User: The target is a peptidyl-prolyl cis-trans isomerase from Pseudomonadota.

Target sequence: MKCSFFGLALVLAATSSFAAAPAKETLPSGVVIETIKAGTGASPKATDTVVVNYRGTLADGTEFDSSYKRGQPATFPLNRVVPCWTQGIQHVNVGGKAKLTCPAATAYGERGIPGVIPSNATLTFEVQVLSLQ

Starting nanobody, numbered sequentially along its chain: QVQLVESGGGMVQPGGSLRLSCAASGFILGEYYTHWVRRAPGKGPEWVSTISGDGGKTSYADSVEGRFTISRDNAKNTLYLQMNSLKPEDTALYYCAKIDIRPPQPPNDYWGQGTQVTVSS

Backbone model:
Amino acid sequence: MKCSFFGLALVLAATSSFAAAPAKETLPSGVVIETIKAGTGASPKATDTVVVNYRGTLADGTEFDSSYKRGQPATFPLNRVVPCWTQGIQHVNVGGKAKLTCPAATAYGERGIPGVIPSNATLTFEVQVLSLQ
Amino acid sequence: QVQLVESGGGMVQPGGSLRLSCAASGFILGEYYTHWVRRAPGKGPEWVSTISGDGGKTSYADSVEGRFTISRDNAKNTLYLQMNSLKPEDTALYYCAKIDIRPPQPPNDYWGQGTQVTVSS
């Protein structure tokens, strides 16, 4: 990461050493998982159905979806969601909360969703895993 | 089952107006982003306009902004496109579309049959 120079606060224990538990992982697909709150429960598997609260935002911070606006958690089979979620949520234990950064190839790609998600958009999801079904 | 039925197309002279309607069934408009898309002769689909489920966010293609207005009536479960100052370039088959965008799910597109708009001198 060539943009680490502003982060004296990012070096909590030592430069890029991340003395705390791994708060940030990057998968081979480019998906980044940043743990906000460690969960105490099981790690979801790709075949699980998860119950979550979540918020999705574009790179400029524009919110395109939120379970909070609908007033109830959402339920998704992990094998029927975008690859970013299938891959990333397996790293978020039940009870936990994480920020997922989704390269476009792991989300909506070049197509996007016109009027909602631009072509080739990197998306950010804040996801709280409440339970497995 | 999801159904979308467009109506209100027709022939108009340049500068004229039309109002398109899209009657939706099998889903509640207020819960989804819905769209107008058009297909001109010999061209692929072109996005025209989008409205959020609660109606608070609208967006338009540059080619129609200021002339077209997307709206809906949730009580009638009907989407509208008011088209003013029509130009020959607006001649197309107009579709309404529901794109199920409950991210993180892949989009699941539903389209109507389209209504023809022809703008000719």
């Amino acid at each position: 990461m060539k943009c680490s120079f502003f982060g004296l606060a990012l070096v909590l224990a030592a430069t890029s050493s991340f003395a705390a538990a791994p708060a940030k992982e990057t998968l081979p697909s480019g998906v980044v998982i940043e743990t906000i709150k460690a969960g105490t429960g099981a790690s979801p598997k790709a075949t699980d159905t998860v119950v979550v609260n979540y918020r999705g935002t574009l790179a400029d911070g524009t919110e395109f979806d939120s379970s909070y606006k609908r007033g109830q958690p959402a339920t998704f089979p992990l094998n029927r969601v975008v690859p970013c979620w299938t891959q990333g949520i397996q790293h978020v234990n039940v009870g936990g909360k994480a920020k997922l950064t989704c390269p476009a190839a792991t989300a909506y790609g070049e197509r996007g969703i016109p009027g909602v998600i631009p072509s080739n958009a990197t998306l950010t999801f804040e996801v709280q895993v409440l339970s497995l079904q | 089952q999801v159904q979308l039925v467009e109506s209100g197309g027709g022939m108009v002279q340049p500068g004229g107006s039309l109002r398109l309607s899209c009657a939706a069934s099998g889903f509640i408009l207020g819960e989804y982003y819905t769209h107008w898309v058009r297909r001109a002769p010999g061209k692929g689909p072109e996005w025209v306009s989008t409205i959020s489920g609660d109606g608070g966010k609208t967006s338009y293609a540059d080619s129609v902004e200021g002339r077209f207005t997307i709206s809906r009536d949730n009580a009638k479960n009907t989407l509208y496109l008011q088209m003013n100052s029509l130009k020959p370039e607006d001649t197309a088959l107009y579709y309404c579309a529901k794109i199920d965008i409950r991210p993180p799910q892949p989009p699941n597109d539903y389209w109507g049959q389209g209504t023809q708009v022809t703008v000719s001198s």

Every effect on binding here is predicted from modelled structures, and nothing is measured.

How would you classify the effect of Y33M, H35W and Q105D on binding?

Model: Predicted binding decreases. In the starting binder, Y33 hydrogen-bonds to the backbone of target F64, H35 grazes target I113, P114 and V116, and Q105 contacts target F76 and Y108. The mutant cannot be placed reliably, and no single substitution can be blamed.

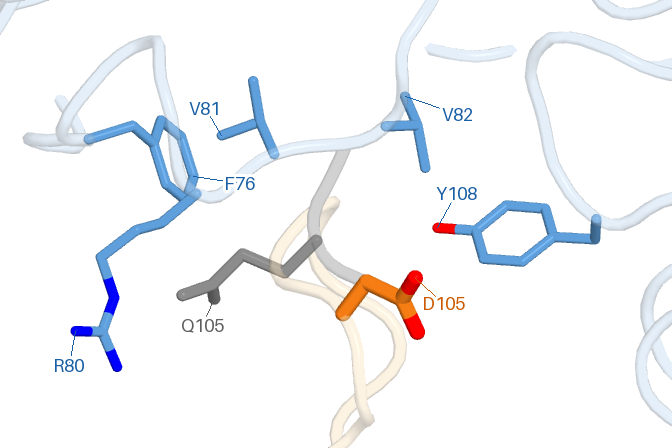
Q105D near target F76 and Y108, with the old side chain gray, the new one orange and target residues blue. Throughout, dashed lines are the polar contacts of just the one model drawn; the description keeps to bonds found in a majority of the models.

User: Q105G would impair recognition of the target. True?

Model: Not true; predicted recognition stays about steady. Glycine gives up the contacts with target F76 and Y108 and only brushes R80, V81 and V82, so the glutamine side chain seems dispensable here. The starting design remains the incumbent.

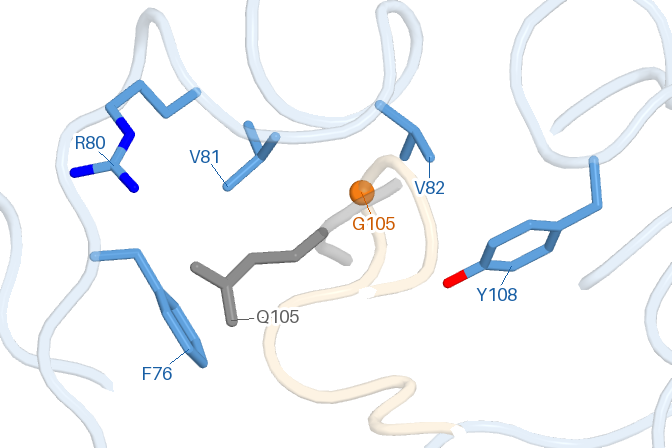
Q105G with target F76, R80, V81, V82 and Y108.

User: Do S59Y, P103Y and P104M together favour or disfavour binding?

Model: They are predicted to disfavour it. The incumbent's prolines nestle among target aromatics, including F64, F76 and W85, while its S59 hydrogen-bonds to the backbone of target G115. Larger residues may fit poorly, but the mutant's pose is uncertain.

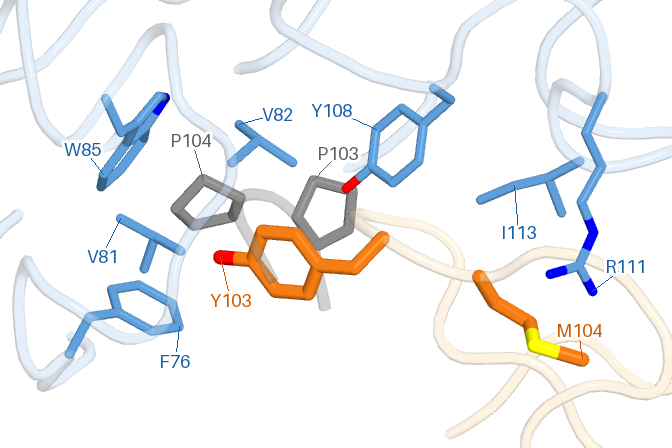
P103Y and P104M overlaid on the incumbent's pose, near target F76, W85 and Y108.

User: Does T50V reduce the binder's affinity?

Model: No, predicted affinity seems steady. Binder T50, in CDR2, hydrogen-bonds to the backbone of target P114 and rests against G115. Valine has a similar shape without the hydroxyl, suggesting that bond is expendable, though its own contacts are unresolved.

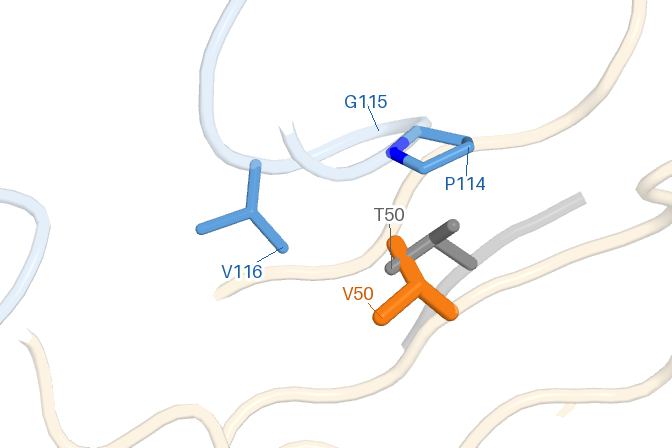
T50V beside target P114, G115 and V116.

User: Classify the effect of P107G on binding.

Model: Essentially unchanged, by prediction. This CDR3 proline lies against target Y108 and I113. No dependable pose emerges with glycine, but the ring appears to contribute little.

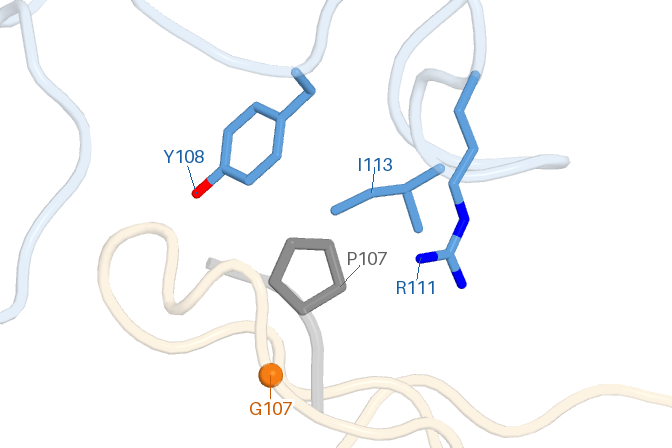
P107G overlaid on the incumbent's pose, with target Y108, R111 and I113.

User: Is it true that H35I would impair recognition?

Model: No, modelled recognition holds about level. Binder H35 only skims target I113, P114 and V116, and isoleucine skims P114 alone, so there is probably little to lose.

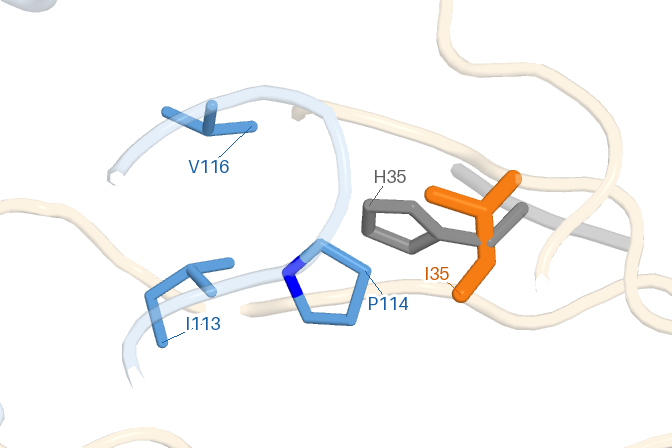
H35I near target I113, P114 and V116.

User: Comment on whether T50N favours or disfavours binding.

Model: It disfavours predicted binding. Where asparagine sits is unclear. Since valine is tolerated, a compact, beta-branched shape may matter more than polarity against target P114 and G115.

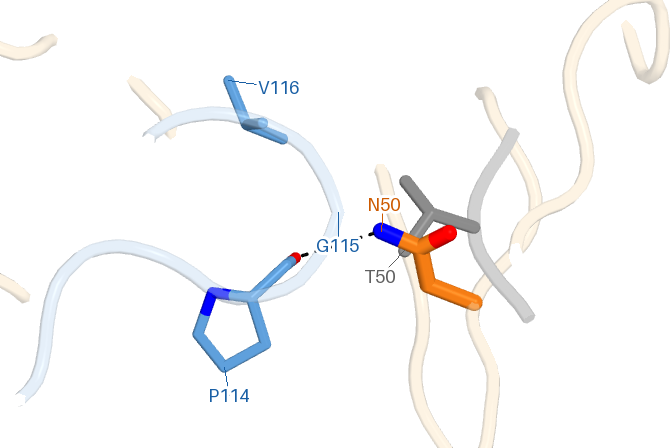
T50N beside target P114, G115 and V116.

User: Do Y33D, R102Q and P107A reduce affinity?

Model: Yes, computed affinity seems to decrease. The mutant removes a positive charge near target R70, but also the rings that meet target V116, Y108 and I113. Losing binder Y33 may be costly, though these combined substitutions yield no trustworthy pose to support that.

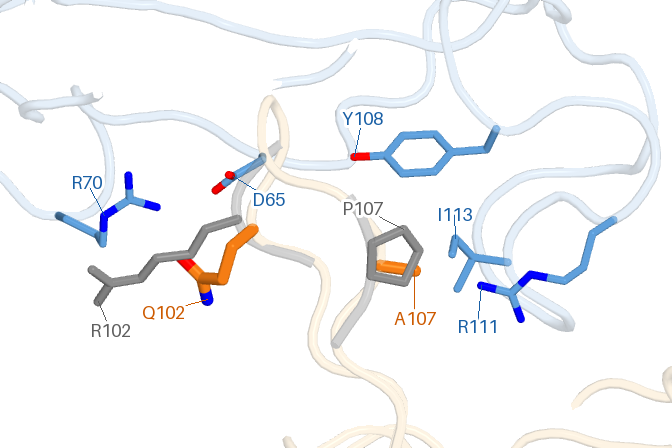
R102Q and P107A with target R70, Y108 and I113.

User: Is binding increased, decreased or unchanged with T50R, S59T and P107D?

Model: Decreased, in the prediction, so the starting design is still the incumbent. Its T50 and S59 hydrogen-bond to the target backbone at P114 and G115, and its P107 touches target Y108 and I113. New charges may suit this largely nonpolar patch poorly, but their contacts are unknown.

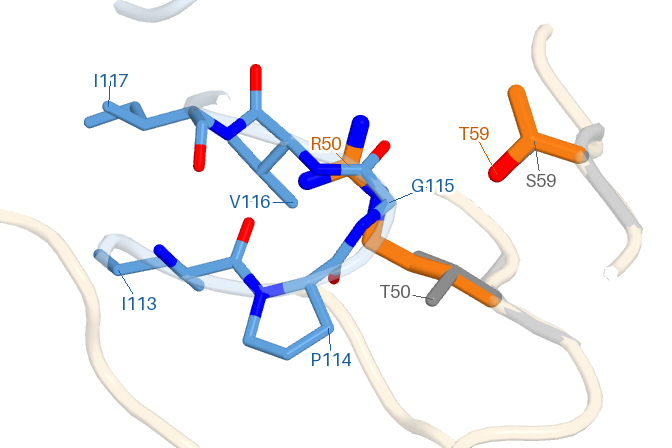
T50R and S59T overlaid on the incumbent's pose, along target I113 to I117.

User: P104R would impair recognition. True?

Model: Not true; predicted recognition improves greatly, and this mutant becomes the incumbent. Binder P104 originally sits against target F76, V81 and W85 and shares a backbone hydrogen bond with V82. Arginine instead lies near target R80, a like-charge pairing that cannot explain the gain.

The benefit may come from CDR3 resettling. Binder P103 takes over the bond to target V82 and the packing against F76 and W85. Binder I101 reaches target D65, while binder R102 leaves the like-charged target R70 and bonds through its backbone to target Y108.

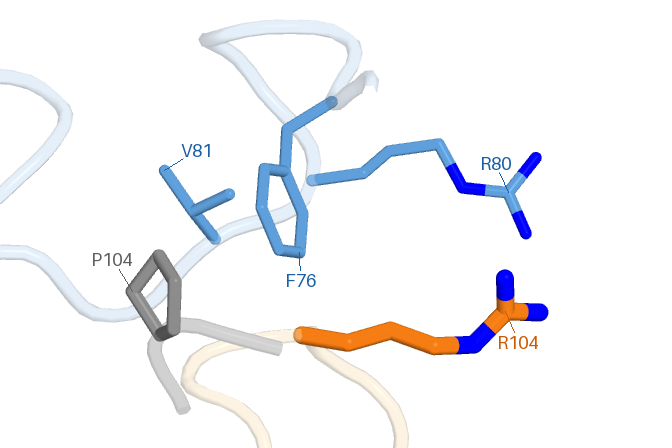
P104R near target F76, R80 and V81, with the old binder overlaid on the new pose.

User: Does T50Y favour or disfavour binding?

Model: It strongly disfavours predicted binding. Tyrosine keeps threonine's contact with target G115 and adds V116, so contacts alone do not explain the loss. A preference for small, beta-branched residues here would.

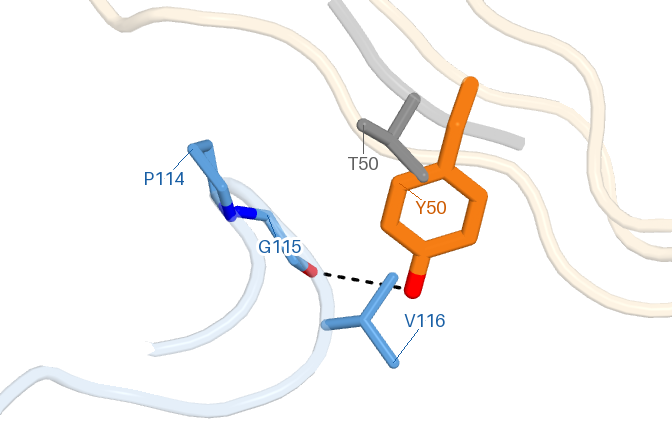
T50Y beside target P114, G115 and V116.

User: Do G30S, D54F and R102L reduce affinity?

Model: Yes, predicted affinity falls sharply. Binder position 30 makes no stable contact either way, and F54 leans on target K69, which aspartate only grazes. Binder L102 keeps the backbone bond to target Y108 and adds packing against F64 and D65. These added contacts leave the decline unexplained.

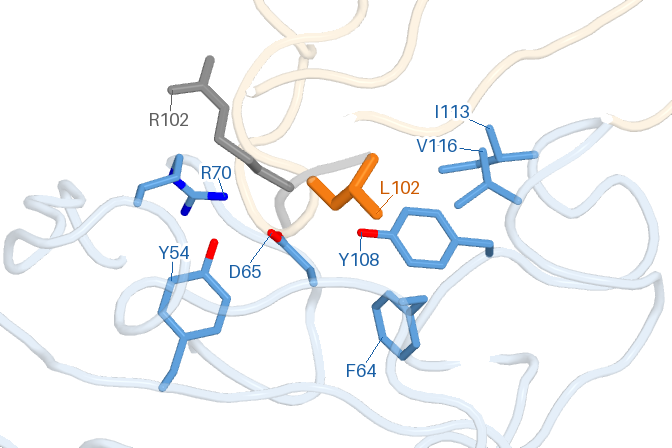
R102L with target F64, D65, R70 and Y108.

User: Classify the effect of P103G.

Model: Predicted binding is greatly decreased. Glycine retains the backbone bond to target V82 but loses proline's packing against Y54, F76, V82, W85 and F125. An emptied hydrophobic pocket and a floppier loop are plausible causes.

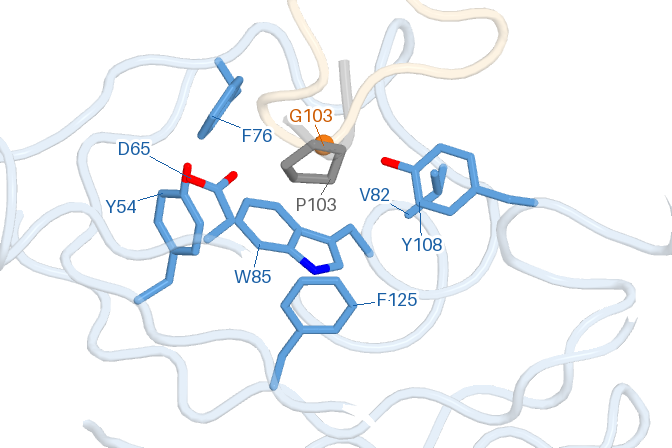
P103G among target Y54, F76, V82, W85 and F125.

User: K57R, I101L and P103L would impair recognition. True?

Model: True, modelled recognition is severely impaired. Binder R57 meets target T62 more closely than lysine does, but L101 loses isoleucine's contacts with target D65, Y108, I113 and V116. Binder L103 keeps most of proline's pocket contacts. The individual effects cannot be separated.

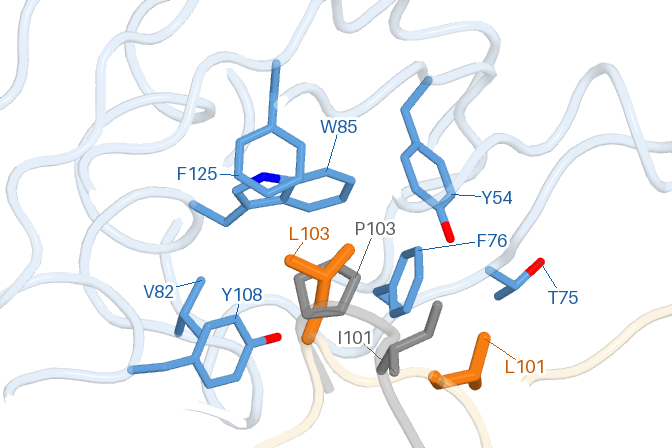
P103L and I101L with target Y54, F76, W85 and Y108.

User: Do Y33W, I101L and R102L favour or disfavour binding?

Model: They favour predicted binding, and all three join P104R in the incumbent. Binder W33 keeps tyrosine's contact with target V116 and adds a hydrogen bond to the F64 backbone. Binder L101 moves to target R70 and F76. Binder L102 covers target F64, D65, Y108 and I113, with its backbone bonding to D65 as well as Y108.

Each leucine also appears in a much poorer mutant, so context seems important. Perhaps L102 fills surface that position 101 vacates, but no substitution earns the credit alone.

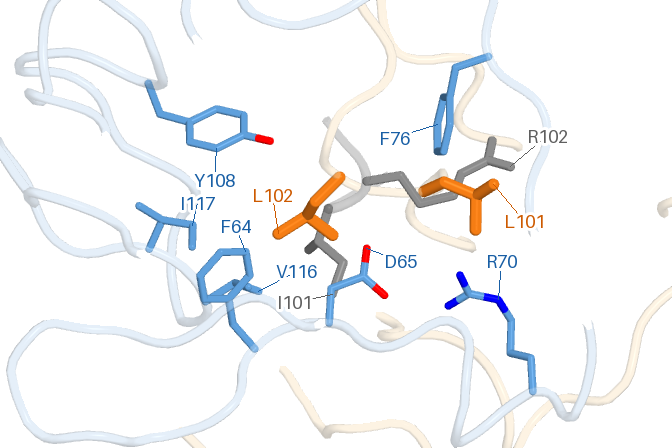
R102L and I101L with target F64, D65, R70, F76 and Y108.

User: Does G30S alone reduce affinity?

Model: No, expected affinity seems steady, and the incumbent stays. Neither residue at this CDR1 position holds a target contact, which hints that G30S is a bystander in the earlier triple mutant.

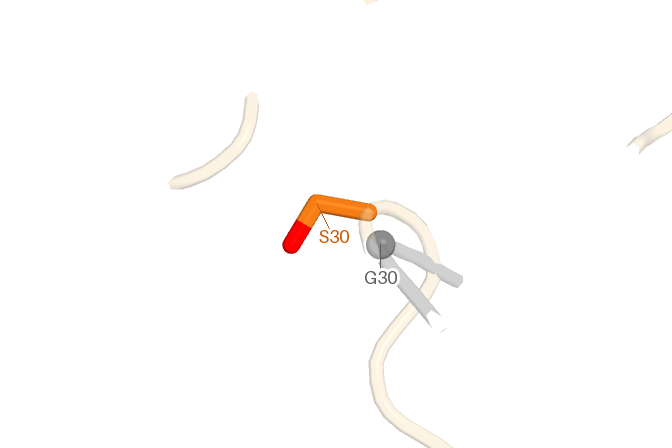
G30S, with no target residue near enough to draw.

User: How would you classify W33Y, D54G and P103R together?

Model: Computed binding is greatly decreased. Binder Y33 loses the hydrogen bond to target F64, and G54 loses the incumbent's salt bridge to target K69. Binder R103 touches target F76 and bonds to the T75 backbone, but abandons Y54, V82 and W85 as the pose shifts. Any of these losses could contribute.

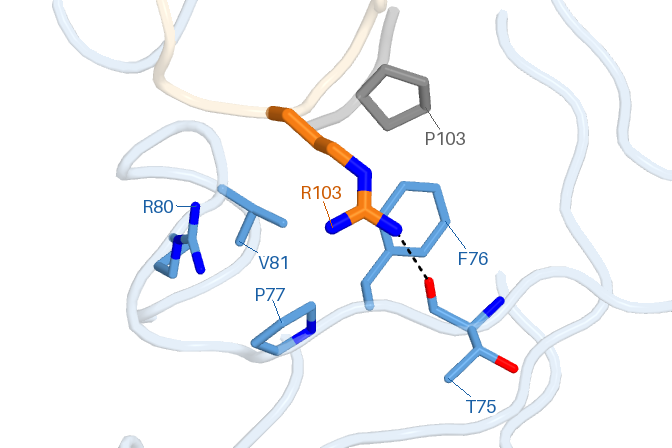
P103R near target T75, F76 and P77, with the old binder overlaid on the new pose.

User: Which design is best overall?

Model: The one carrying Y33W, I101L, R102L and P104R. It is predicted to bind far better than the start, with a confidently modelled interface.

Final sequence: QVQLVESGGGMVQPGGSLRLSCAASGFILGEYWTHWVRRAPGKGPEWVSTISGDGGKTSYADSVEGRFTISRDNAKNTLYLQMNSLKPEDTALYYCAKIDLLPRQPPNDYWGQGTQVTVSS

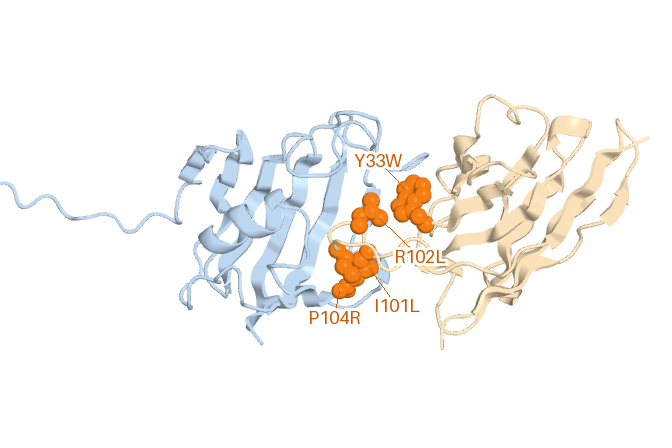
The final complex, with the target pale blue, the binder pale orange and side chains that differ from the start as orange spheres.

User: What does this target want from a binder?

Model: The predictions favour a CDR3 that seats P103 against target Y54, F76 and W85, with a backbone bond to V82. Arginine at binder position 104 appears to help through loop placement. Binder L101 and L102, favoured together with W33, supply nonpolar packing, while the tryptophan bonds to the backbone of target F64.

Around that core, the models favour a small, beta-branched binder residue at 50, which joins framework W47 against target P114 and G115. The binder's acidic D54 pairs with target K69, and its E31 and Y32 rest against target R70.

The predictions argue against glycine at binder position 103 and asparagine or tyrosine at 50. Larger residues at 103 also fare poorly, though they appear only alongside other substitutions.